# An antibody Fv against ribosomal protein eL30, mutation by mutation

A tyrosine sits on a loop of eL30, a large ribosomal subunit protein from Apocrita, offering a ring to pack against and a hydroxyl for hydrogen bonding. That loop and the neighboring helices form the site for this antibody Fv. The structures here are models, so every effect on binding is a prediction rather than a measurement.

Target sequence: MVAQKKQKKAQESINTRLALVMKSGKYVLGYKQTLKSLRQGKAKLVIIASNTPPLRKSEIEYYAMLAKTGVHHYTGNNIELGTACGKYFRVCTLSITDPGNSDIIKSMPTGDQA

Starting design: VH: QVQLQESGPGLVKPSETLSLTCTVSGFSEVLDQFHWVRQAPGKGLEWLGVINFFEKPAYNTPFTSRLTISVDTSKNQFSLKLSSVTAADTAVYYCARLSYTYTIHWGQGTLVTVSS VL: EIVLTQSPDFQSVTPKEKVTITCRASQSVDTSLHWYQQKPDQSPKLLIKHASILLSGIPSRFSGSGSGTDFTLTINSLEAEDAATYYCQQYNELPWTFGQGTKLEIK

Predicted starting complex, target first:
Amino acid sequence: MVAQKKQKKAQESINTRLALVMKSGKYVLGYKQTLKSLRQGKAKLVIIASNTPPLRKSEIEYYAMLAKTGVHHYTGNNIELGTACGKYFRVCTLSITDPGNSDIIKSMPTGDQA
Amino acid sequence: QVQLQESGPGLVKPSETLSLTCTVSGFSEVLDQFHWVRQAPGKGLEWLGVINFFEKPAYNTPFTSRLTISVDTSKNQFSLKLSSVTAADTAVYYCARLSYTYTIHWGQGTLVTVSS
Amino acid sequence: EIVLTQSPDFQSVTPKEKVTITCRASQSVDTSLHWYQQKPDQSPKLLIKHASILLSGIPSRFSGSGSGTDFTLTINSLEAEDAATYYCQQYNELPWTFGQGTKLEIK
């Protein structure tokens, strides 16, 4: 009960912070652009929708590990993530390159951060 | 709990602008989308466009030159303006709210007749 | 844009019989498909979202199935109040598109 309630509130908070990135920050949307941003070292945070194909998910996780970029697994599917980005189309993955005025990167749990 | 109410003139003269307002009562979420759909008498449903709180509206291709959708967040109102109307634009006009869980809530619809 | 083709366009049906309506998409929409019921002079009523999820308050005789390009709406035991026009709608991408409708009448 408590864990489920916290997860719902955390997703709502991410949606608000993501909307602020869309207004004030820099980002790329989609699998290919996300991989490119990771290879170029521009990615600050990567977000992956819950229905991203497992092979694509694993590949993004691998490049994010190499780039030392945090990965957030969004609980919603790619239609919901697209909506959270304020878009009218589905988004399976995105890369935040500049959070702008959003605290989305600070708000992400990263475990024991160095 | 969300209710949508279309309002506007029921009769519009040809070549003029059709103007409708959708008033949303109840809780609106920041991620809601507001769509306009119409249905000519005895015909099927035709999607017109969508607006949210972040992006410019998106329009169905045949309407891009004539259609304007806007939002007034202070009044919880979404507006539709369709310019240069003809008899072919006679229809019931619906506003609809899409929630982030993809449940759709429709207004009651309002008939707009284009006639001299 | 994604074209949805329903079949049949019209069907006259005896009460208590099973009714099947199909919707075929011109390209895959995964499971991003809604089914609506519309009675004369009323707004569309959402019956089934996401191809197969029955909305609260909708009778259990309604069910939906399919994914990709082929979808089915089933009414297992038709009731008199089910006389209406039924539409499928895809929300996989904009523009939203609707099937042409299937009108059901009671014999």

HC and LC mark the antibody's heavy and light chains, each numbered sequentially. Every mutant is built from the incumbent, the best design so far, and compared with it.

## HC F54V

HC Phe54, in CDR-H2, rests against target Ala19, Lys23 and Gly86. What happens when it shrinks to valine?

Predicted binding is about the same, and the starting design stays. Valine reaches only Gly86, suggesting that the ring's other contacts bring little net benefit.

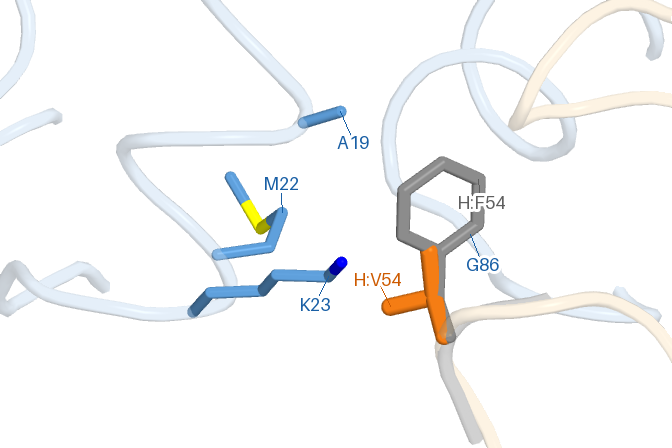
HC F54V, with the old side chain in gray, the new in orange, and target Ala19, Met22, Lys23 and Gly86 in blue. Dashes in these pictures mark polar contacts in a single prediction; the text counts only contacts that most of the models share.

## HC N52Y

HC Asn52 hydrogen-bonds to the target's Gly86 backbone and to Tyr88, which it also lies against. Can tyrosine fill this CDR-H2 position?

The mutant ranks far lower and is dropped. It cannot be placed reliably on the target, but a bulky ring probably disrupts the bonds arranged around the compact asparagine.

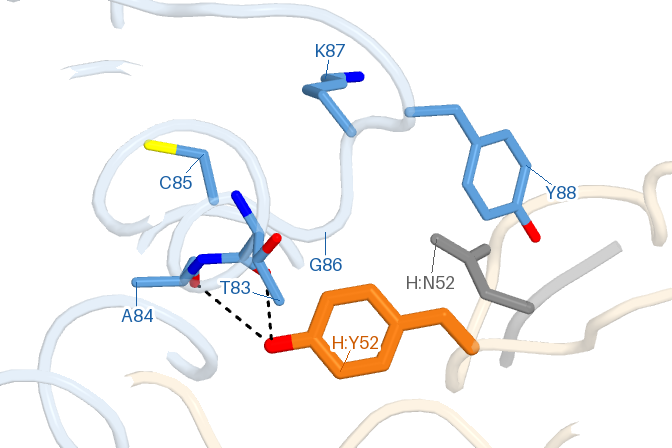
HC N52Y beside target residues Thr83 through Tyr88.

## HC Y102M

In CDR-H3, HC Tyr102 contacts target Ile79 and Glu80 and hydrogen-bonds to Thr83. How does methionine compare?

Predicted binding is stronger, making this the incumbent. Methionine gives up the hydrogen bond but packs against Ile79, Glu80 and Thr83. Its flexible chain may follow the helix surface better than a rigid ring.

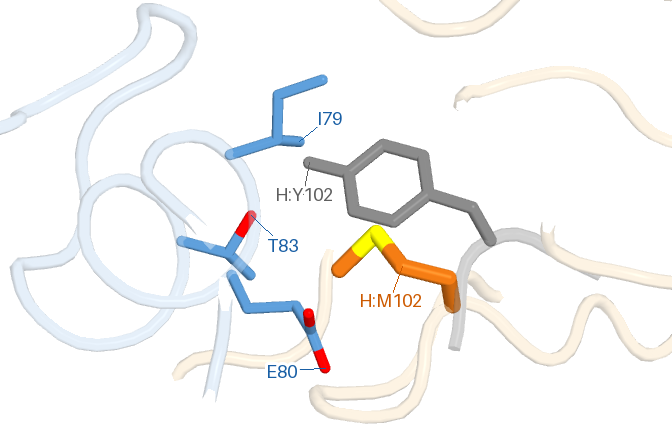
HC Y102M with target Ile79, Glu80 and Thr83.

## HC T101S

Next door, HC Thr101 only grazes target Glu80. Does losing a methyl group matter?

The ranking hardly moves, so threonine stays. Serine grazes Glu80 too, and the methyl appears to add little.

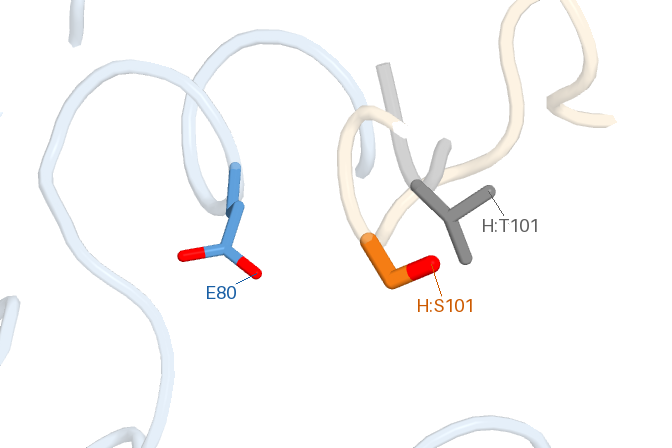
HC T101S near target Glu80.

## HC F54N

In the incumbent, HC Phe54 leans on target Lys23. Would polar asparagine suit that spot?

The result is roughly a tie, and the mutation is not kept. Asparagine just brushes Lys23. Around target Tyr88, HC Gln33 gains packing while HC Asn52 loses a hydrogen bond, changes that may offset each other.

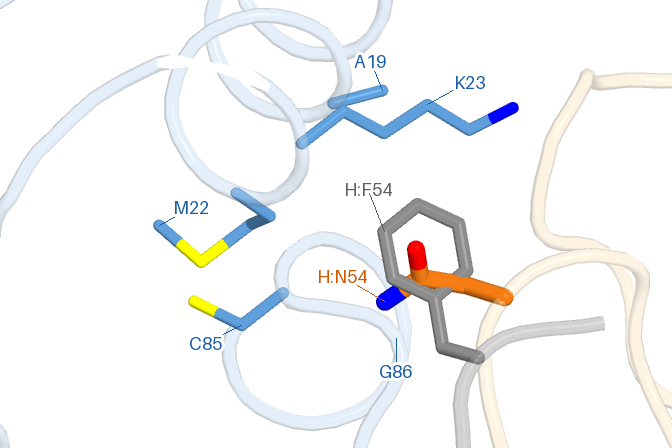
HC F54N with target Ala19, Met22, Lys23, Cys85 and Gly86.

## LC Y91I

LC Tyr91, in CDR-L3, sits against target Ile79. What if isoleucine replaces the ring?

Predicted binding holds steady, and the incumbent remains. Isoleucine makes only glancing contact with Ile79, so close packing from this position seems dispensable.

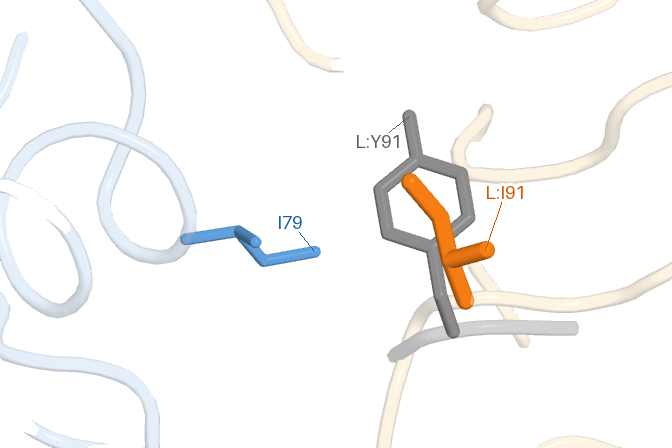
LC Y91I beside target Ile79.

## HC V50M

HC Val50, in CDR-H2, packs against target Tyr88. How does a longer hydrophobic side chain fare?

It brings a large predicted loss, and valine is retained. Methionine still touches Tyr88, so the contacts alone don't explain the drop. Its extra length may crowd the space around the ring.

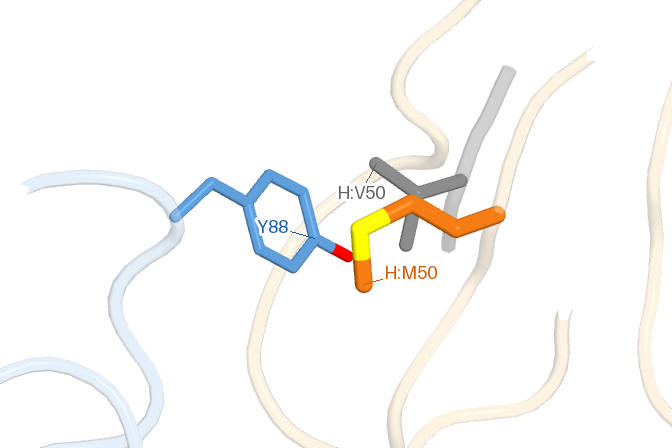
HC V50M with target Tyr88.

## LC S32Q

LC Ser32, in CDR-L1, scarcely reaches target Ile79. What does glutamine's added length do?

The mutant ranks about level and is set aside. Glutamine does pack against Ile79, but the cost of restraining a flexible polar side chain may cancel any benefit.

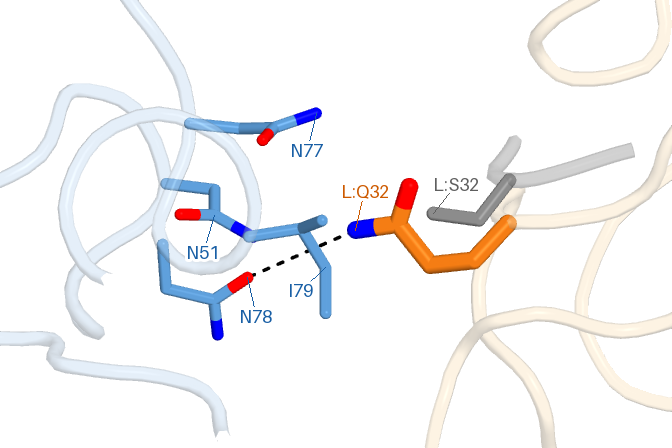
LC S32Q with target Asn51, Asn77, Asn78 and Ile79.

## LC L94Y

LC Leu94, in CDR-L3, also borders target Tyr88. How does one tyrosine do against another?

Predicted binding is weaker, so leucine stays. The new ring still contacts Tyr88, leaving the cause unclear, though leucine's smaller shape may fit more comfortably.

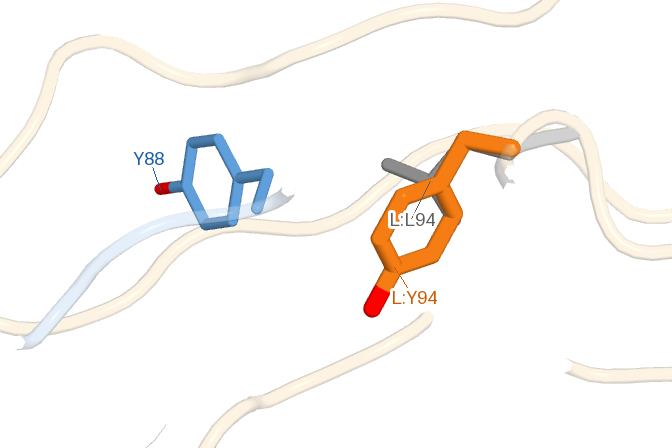
LC L94Y next to target Tyr88.

## LC H50P

LC His50, in CDR-L2, lightly touches target Asn77. What follows from putting proline here?

The calculation has no real preference, and histidine remains. Proline makes no lasting contact with the target, suggesting that the brush with Asn77 matters little.

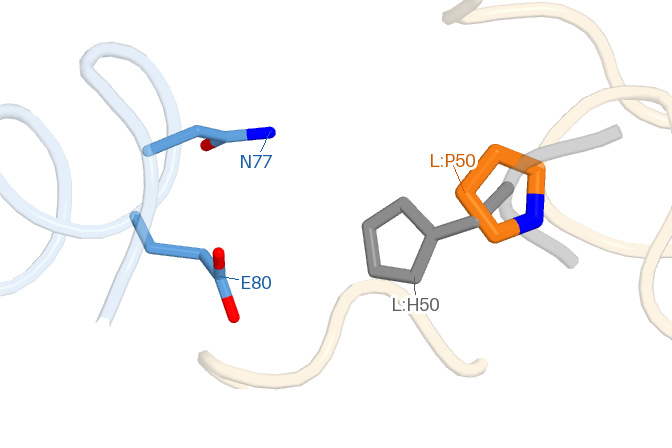
LC H50P near target Asn77 and Glu80.

## LC E93Y

LC Glu93, in CDR-L3, makes marginal contact with target Arg90. What comes of trading its charge for a tyrosine?

Predicted binding is essentially unchanged, and the incumbent stands. Tyrosine hydrogen-bonds to Arg90, but LC Asn92 loses its backbone bond to the same arginine, apparently an even exchange.

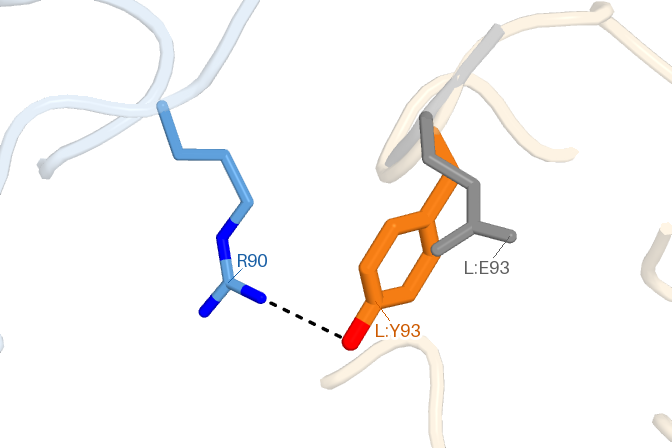
LC E93Y with target Arg90.

## LC D30S

LC Asp30, in CDR-L1, forms a salt bridge with target Arg90 in the starting model but has no consistent target contact in the incumbent. Does neutral serine make a difference?

It ranks about the same and is not carried forward. Serine finds no stable partner on the target either, so the charge looks unimportant in this background.

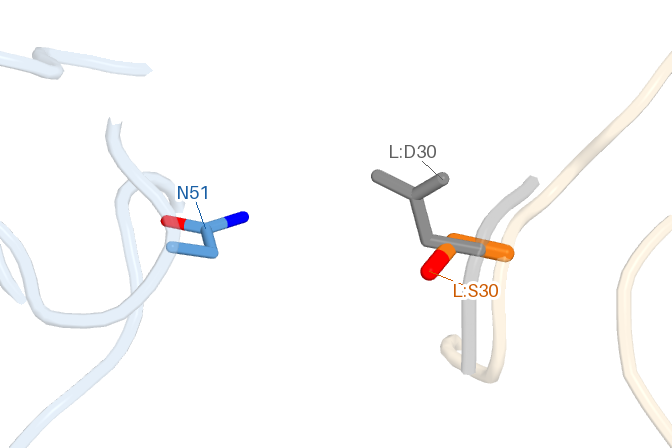
LC D30S near target Asn51.

## HC V50W

HC Val50 still lies against target Tyr88. Can tryptophan's broad ring system take over that contact?

It is strongly disfavored by the calculation and is discarded. No dependable bound arrangement emerges. Together with the methionine result, this suggests there is little room beyond what valine occupies.

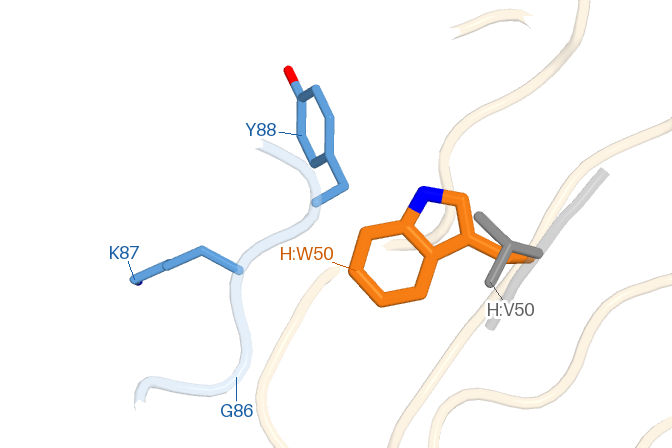
HC V50W with target Gly86, Lys87 and Tyr88.

## HC F54L

HC Phe54 continues to rest on target Lys23. What about leucine, hydrophobic but without a ring?

This is a predicted gain, and the mutant becomes the incumbent. Leucine keeps the Lys23 contact, while HC Leu31 shifts from target Ala84 to Gly86 and HC Gln33 gains packing against Tyr88. Leucine may preserve a reach that valine and asparagine lack while letting its neighbors settle better than phenylalanine does.

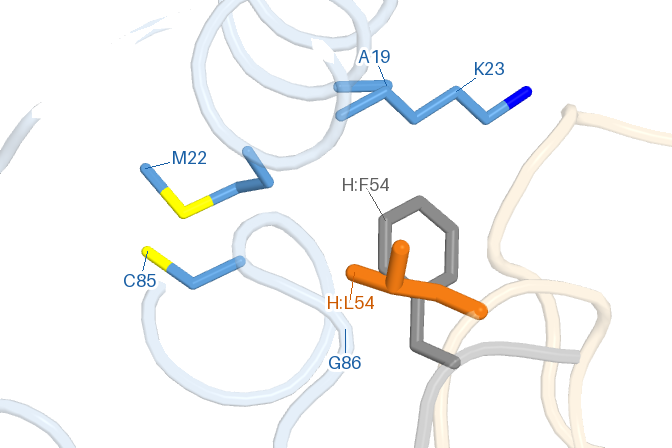
HC F54L with target Ala19, Met22, Lys23, Cys85 and Gly86.

## HC D32S

HC Asp32, in CDR-H1, has no persistent contact with the target. What does a switch to serine do?

The mutant ranks higher and takes over as incumbent. Serine itself only skims target Thr83, but HC Phe53 now packs against target Ala19, Ala84 and Cys85. Meanwhile, HC Leu31 leaves Ala19 and Gly86, and HC Gln33 loses a hydrogen bond to the target's Lys87 backbone. The benefit is probably indirect, arising from rearranged antibody loops.

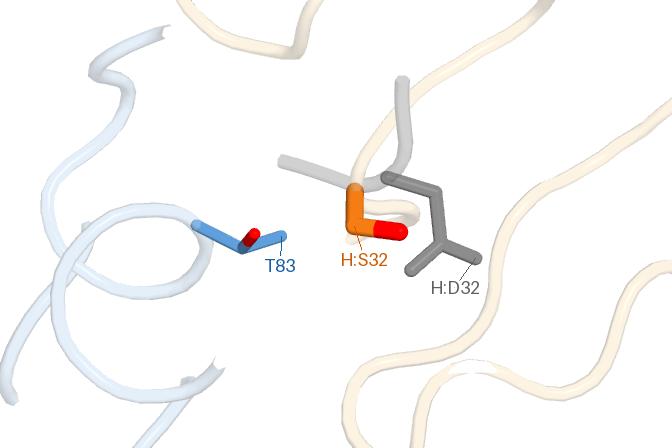
HC D32S near target Thr83.

## HC L54F

HC Leu54 now contacts target Met22, Lys23 and Gly86. How does phenylalanine compare with HC Ser32 in place?

Predicted binding is much weaker, so leucine is kept. Phenylalanine touches the same residues, but HC Phe53 loses target Ala19 and Ala84, while HC Leu31 picks up Asn15 and Ala84. HC Gln33 swaps packing against target Thr83 for a bond to the Lys87 backbone. The larger ring seems to undo much of the arrangement that came with serine.

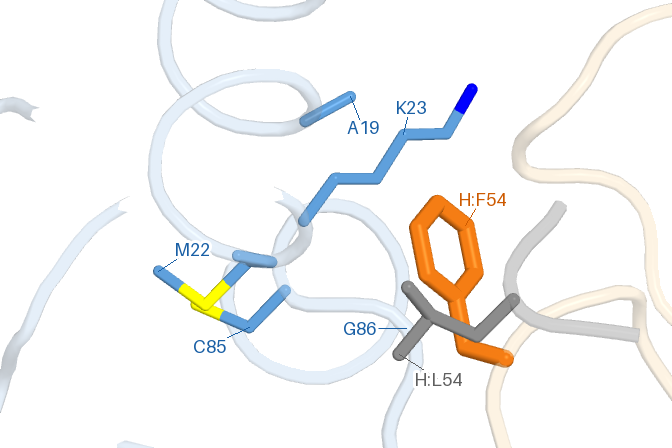
HC L54F with target Ala19, Met22, Lys23, Cys85 and Gly86.

## HC D32S+F54L+Y102M

The best design overall carries these three heavy-chain mutations and an unchanged light chain. It ranks far higher than the start, and its interface is modeled with confidence.

Final design: VH: QVQLQESGPGLVKPSETLSLTCTVSGFSEVLSQFHWVRQAPGKGLEWLGVINFLEKPAYNTPFTSRLTISVDTSKNQFSLKLSSVTAADTAVYYCARLSYTMTIHWGQGTLVTVSS VL: EIVLTQSPDFQSVTPKEKVTITCRASQSVDTSLHWYQQKPDQSPKLLIKHASILLSGIPSRFSGSGSGTDFTLTINSLEAEDAATYYCQQYNELPWTFGQGTKLEIK

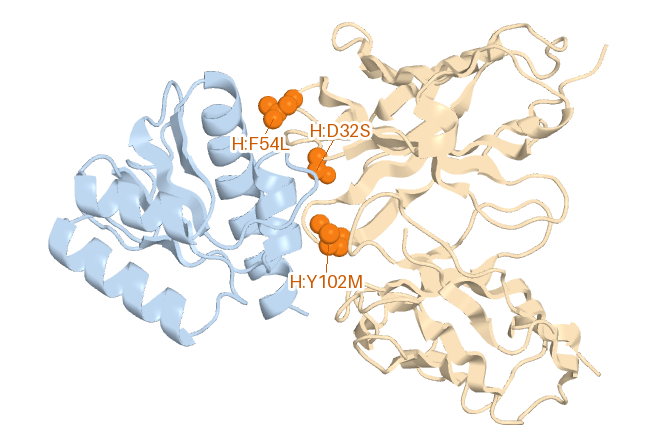
The final complex, with the target in pale blue, the antibody in pale orange, and side chains that differ from the start as orange spheres.

## What eL30 wants from a binder

The predictions favor a snug enclosure for target Tyr88, formed by HC Gln33, Val50, Asn52 and Ala58 with LC Leu94. HC Asn52 hydrogen-bonds to the target loop, as does the HC Lys56 backbone. The preferred side chains are small and hydrophobic at HC 50, compact and polar at HC 52, and aliphatic at LC 94.

Along the target's helices, the calculation favors well-fitted hydrophobic groups: flexible HC Met102 against Ile79, Glu80 and Thr83, and medium-sized HC Leu54 against Met22 and Lys23. It also prefers small, neutral serine at HC 32, which may help HC Phe53 cover target Ala19, Ala84 and Cys85.

The light-chain mutations tried near target Asn77, Ile79 and Arg90 make little predicted difference, even when they add a contact. The main thing to avoid is extra bulk, whether around target Tyr88 or as a ring at HC 54 once HC Ser32 is present.